# Reshaping a minibinder against deoxyribose-phosphate aldolase

The target is deoxyribose-phosphate aldolase from Corynebacterium.

Target sequence: MSSPTSSSRTEVMLLDPACTREDAAAVIGRAVVGGYAAVCLPPTLFPLRDAPEDLRLVSVAGYPTGKHHPLIKASEAHMAVVNGAHEVHAVLDTANVVAGDLNAMISEIVTLREAVPYPAVLRVSPGEDGTGGDLDGDRVRVFCRAAVTAGADMVWARTDNDVAAMLEAVAGSTVAVAAPVDRAGVARVRVFADDLGHGI

Starting binder sequence: GKTERELVEEASEILTRLEEGNGFSEEDIEKLRELLQHLLENNPNVKEHFFFLPRMIEKFFGTDSPDAQELIAVIKELAQ

All structures and binding effects here are model predictions, so experiments might show something different.

## 1. V46A

If V46A is made, the binder is predicted to bind better. Val46, in the binder's third helix, has no steady contact with the target, and alanine only grazes target Met79. So small a change in contact does not explain the gain. This mutant becomes the current lead.

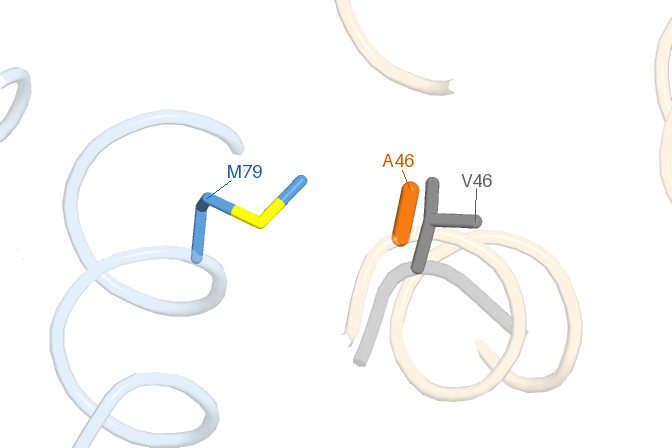
V46A beside target Met79, with the old side chain in gray, the new one in orange and target residues in blue. Throughout, dashed lines are the polar contacts of just the one model drawn; the discussion ignores those that don't recur across predictions.

## 2. E48S

Put simply, E48S leaves the predicted grip on the target about as it was. Glu48, in the third helix, packs against target Val82, whereas the shorter serine just brushes Val82 and His78. Binder Arg55 gains a salt bridge to target Glu114, which may offset the lost packing. The current lead stays.

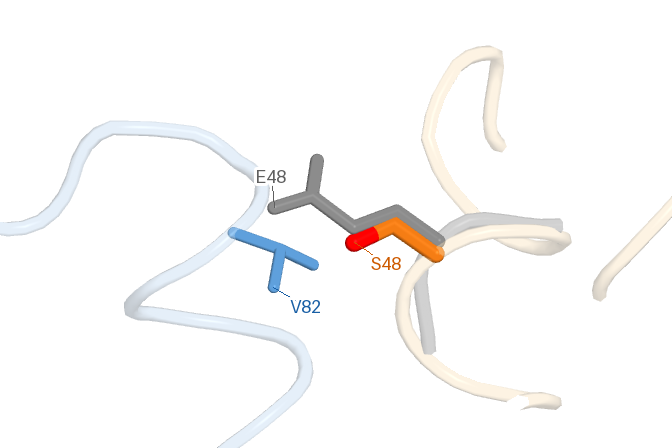
E48S beside target Val82.

## 3. M56I

From what the model says, M56I likely has little effect on binding. Met56, further along the third helix, lightly touches target Leu71, Ala74, Thr111 and Glu114. The branched isoleucine rests more firmly on Leu71 and Thr111 alone. Either hydrophobic side chain seems to serve, and methionine is kept.

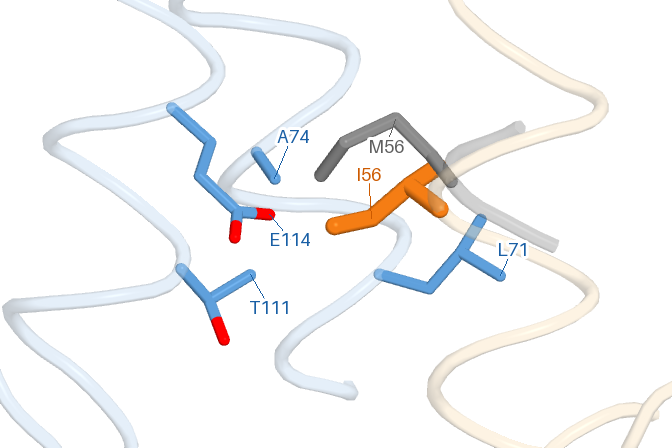
M56I with target Leu71, Ala74, Thr111 and Glu114.

## 4. V8Y and S65D

The predicted affinity conferred by V8Y with S65D far exceeds that of the current lead. In the first helix, Val8 packs against target His68, while tyrosine lies against target Ile72. Loop position 65 makes no steady contact as serine or aspartate. Elsewhere, binder Ser12 gains packing on target Ile72, binder His49 a hydrogen bond to target Ser75, and binder Met56 packing on target Glu114.

An aromatic ring covering the hydrophobic Ile72 is a plausible cause, although the two substitutions are not tested apart. Both are carried forward.

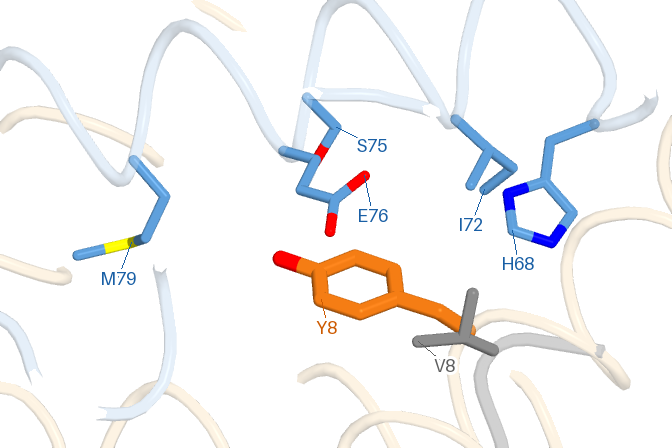
V8Y with target His68, Ile72, Ser75, Glu76 and Met79.

## 5. E4A and I57V

In the mutant with E4A and I57V, predicted recognition of the target roughly equals that of the current lead. Glu4, in the first helix, packs against target Thr44, which alanine scarcely reaches. Position 57, in the third helix, skims target Leu71 as either isoleucine or valine, and binder Met56 shifts its packing from target Glu114 to Leu71. The smaller pair appears tolerated but is not adopted.

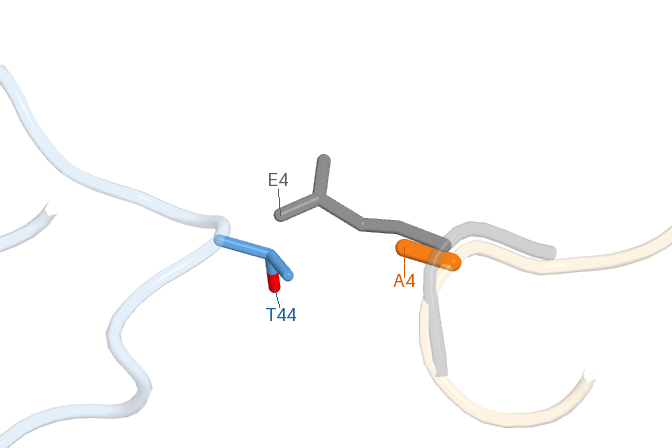
E4A beside target Thr44.

## 6. E4L, F52Y and I57R

If E4L, F52Y and I57R are made together, the binder is expected to bind far worse. In the current lead, Glu4 rests on target Thr44, Phe52 in the third helix packs on target His78 and Ala115, and Ile57 grazes target Leu71.

The model cannot place this mutant reliably, so its contacts are unknown. A charged arginine beside Leu71 or an added hydroxyl near Ala115 could be costly, but no single substitution can be blamed. None is kept.

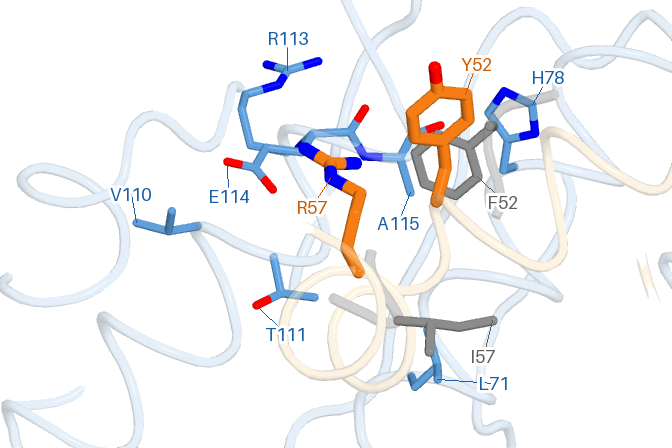
F52Y and I57R, laid onto the earlier design's pose, with target Leu71, His78, Thr111, Glu114 and Ala115.

## 7. E19D

Put simply, the binder is predicted to hold on about as tightly with E19D as without it. Glu19, in the first helix, hydrogen-bonds to target His69, and so does aspartate. The carboxylate evidently reaches its partner even on a shorter side chain. The current lead is unchanged.

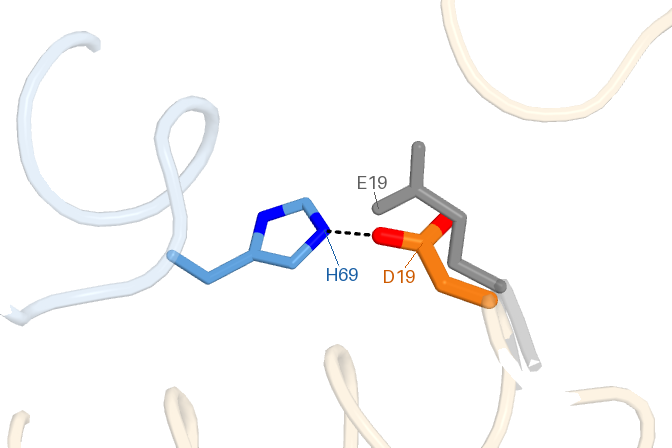
E19D beside target His69.

## 8. A46V and H49F

According to the model, A46V with H49F likely weakens binding greatly. Binder His49, in the third helix, packs against target Ser75, His78 and Met79 and hydrogen-bonds to the first two. Phenylalanine preserves the packing, but its ring has no nitrogens and both bonds disappear.

Leaving those polar partners unsatisfied is a likely cost. However, A46V also undoes an earlier gain, even though valine grazes target Met79 much as alanine does. The pair is dropped.

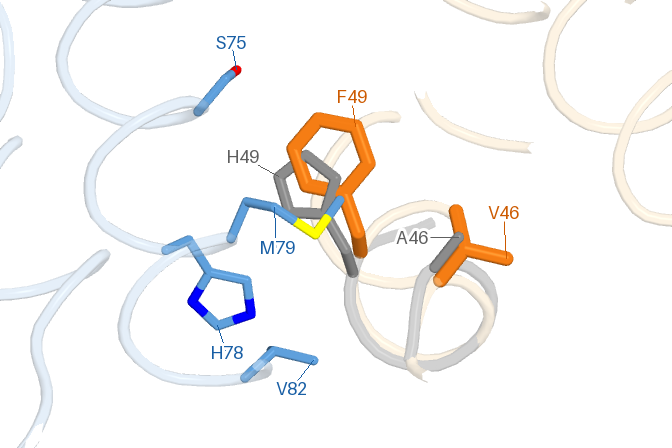
H49F and A46V with target Ser75, His78, Met79 and Val82.

## 9. E4G, Y8V and H49N

The computed affinity with E4G, Y8V and H49N falls far below that of the current lead. Gly4 loses the contact with target Thr44, and Val8 only brushes target His68 and Ile72, where tyrosine packs on Ile72. Asn49 keeps the hydrogen bond to target Ser75 and the packing on Met79 but lets go of His78.

Binder Ala11 and Ser12 also lose their packing on target Ile72, while binder Leu39 gains some on target Met79. Shrinking three side chains at once probably thins the interface too much, and the current lead stands.

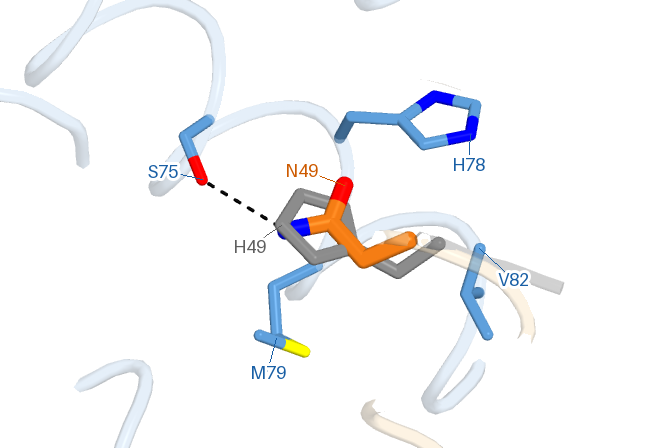
H49N with target Ser75, His78, Met79 and Val82.

## 10. Y8V and L15M

In the mutant with Y8V and L15M, predicted recognition is poorer than in the current lead. Methionine at position 15, in the first helix, packs on target His69, Leu71 and Ile72 just as leucine does, but Val8 makes only glancing contact with Ile72. Binder His49 loses its hydrogen bond to target Ser75, while binder Glu9 gains one to target His68 and binder Met56 packs on target Leu71.

The contacts point toward the missing tyrosine, although L15M may contribute. Neither substitution is retained.

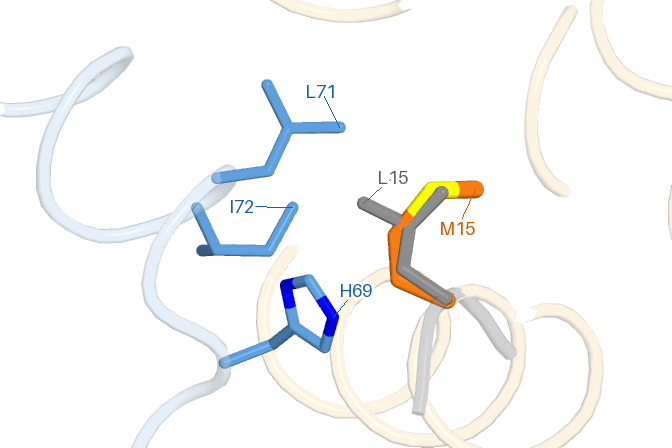
L15M with target His69, Leu71 and Ile72.

## 11. E4Q

If E4Q is made, the model expects the binder to bind better. Glutamine packs on target Thr44 as glutamate does, so the contacts alone do not account for the gain. A neutral amide of the same length may be cheaper to shield from water than a charged carboxylate. This mutant becomes the current lead.

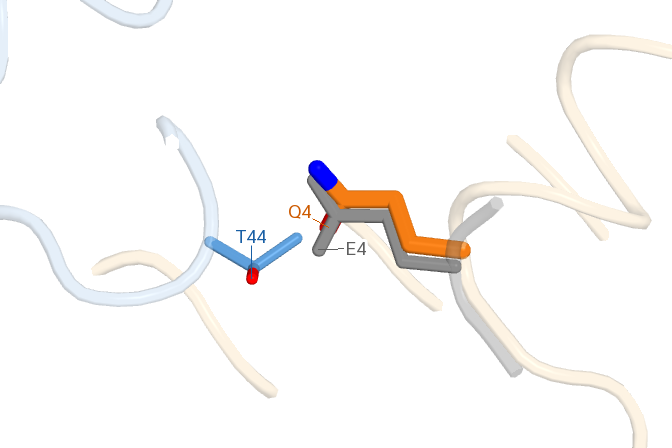
E4Q beside target Thr44.

## 12. E19D, P54T and F60M

Put simply, E19D, P54T and F60M together make the binder stick more tightly in the prediction. Asp19 keeps the hydrogen bond to target His69, and position 54 has no steady target contact before or after. Phe60, in the third helix, packs on target His69 and Pro70, whereas the flexible methionine settles against Pro70, Leu71 and Thr111. Binder Tyr8 adds packing and a hydrogen bond at target Ser75, and binder Phe52 gains packing on target Ala74.

E19D made little difference alone, which suggests a better fit from Met60, a more regular third helix without Pro54, or both. All three are carried forward.

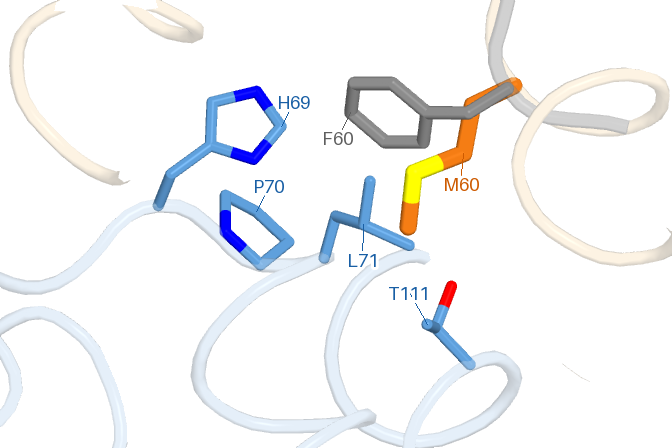
F60M with target His69, Pro70, Leu71 and Thr111.

## 13. Q4N

From what the model says, Q4N likely diminishes binding. Asparagine still packs on target Thr44, but binder Tyr8 loses its packing and hydrogen bond at target Ser75, and binder Met60 loses target Thr111. Keeping the Thr44 contact with a shorter amide may shift how the binder sits. Gln4 stays.

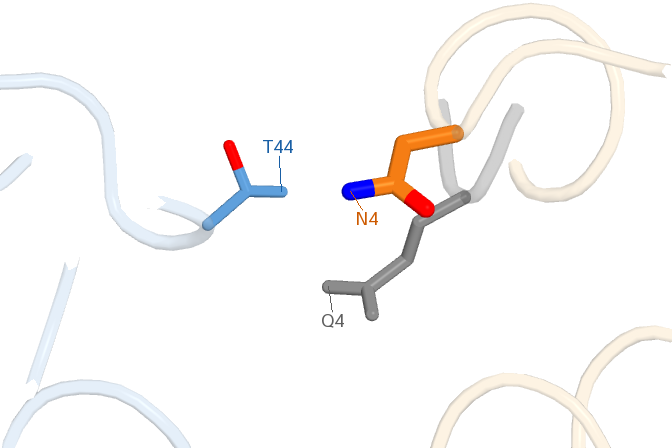
Q4N beside target Thr44.

## 14. Y8V, S12Q and F52R

The predicted affinity conferred by Y8V, S12Q and F52R trails that of the current lead by a wide margin. Val8 keeps target Ile72 but gives up tyrosine's contacts with Ser75 and Glu76. Gln12 retains serine's packing on target His68 and hydrogen bond to the His69 backbone, adding packing on His69.

Phe52 packs on target Ala74, His78, Glu114 and Ala115. Arginine instead hydrogen-bonds to His78 and the Glu114 backbone, forms a salt bridge with Glu114 and packs on His78 and Pro117, leaving both alanines. Packing also shifts around binder Ala11, Asp19, Leu53 and Met56. The new polar contacts apparently cannot make up for losing two aromatic rings, though the substitutions are not separated. The mutant is set aside.

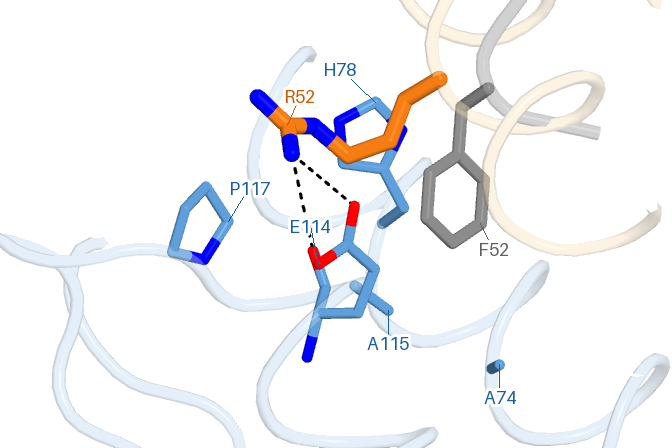
F52R with target Ala74, His78, Glu114, Ala115 and Pro117.

## 15. L53Y

In the L53Y mutant, predicted recognition is far poorer than in the current lead. Both leucine and tyrosine pack on target Ser75 from the third helix. With tyrosine, however, binder Tyr8 loses its packing on Ser75, binder Ile57 loses target Leu71, and binder Met60 trades target Pro70 for His69. The larger ring probably crowds its neighbors, so Leu53 stays.

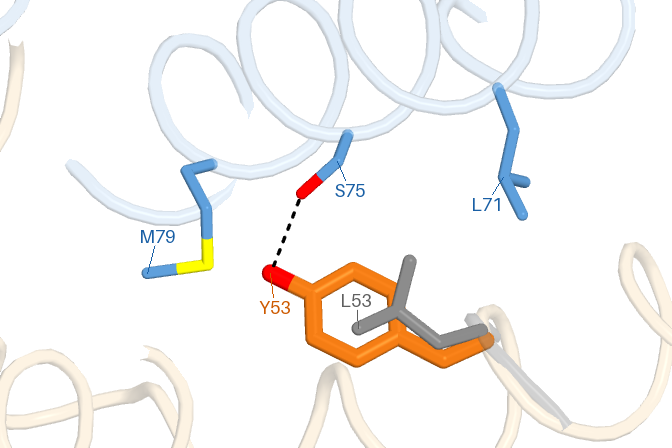
L53Y with target Leu71, Ser75 and Met79.

## What this target wants from a binder

The best design is mutant 12, carrying E4Q, V8Y, E19D, V46A, P54T, F60M and S65D. It is predicted to bind far better than the starting design, with a confidently modelled interface.

Final binder sequence: GKTQRELYEEASEILTRLDEGNGFSEEDIEKLRELLQHLLENNPNAKEHFFFLTRMIEKMFGTDDPDAQELIAVIKELAQ

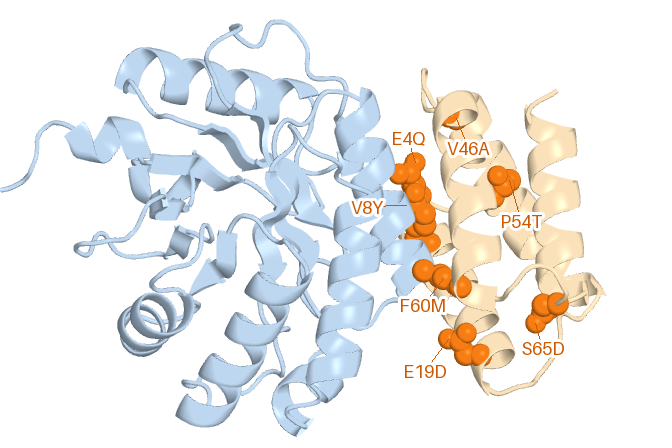
The whole final complex, with the target in pale blue, the binder in pale orange and side chains that differ from the start as orange spheres.

On the binder's first helix, the predictions favor glutamine at position 4 against target Thr44 and tyrosine at 8 across target Ile72, Ser75 and Glu76. Binder Ala11, Ser12 and Leu15 cover the target stretch from His68 to Ile72, and either acidic residue at 19 can hydrogen-bond to target His69. The binder's loop residues Asn43, Pro44 and Asn45, never varied, meet target Pro47, Met79, Val82 and Asn83.

On the third helix, the predictions favor alanine at 46 and histidine at 49, whose ring both packs and hydrogen-bonds at target Ser75 and His78. The best designs keep Phe52 over target His78 and Ala115, and Leu53 against target Ser75. They place hydrophobic side chains at 56, 57 and 60 around target Leu71 and Thr111, while binder Arg55 and Lys59 pair with target Glu114.

The clearest substitutions to avoid, each tested alone, are tyrosine at 53 and asparagine in place of Gln4. Mutants that replace Tyr8, His49 or Phe52, or put arginine at 57, also fare worse in the predictions, though always alongside other substitutions.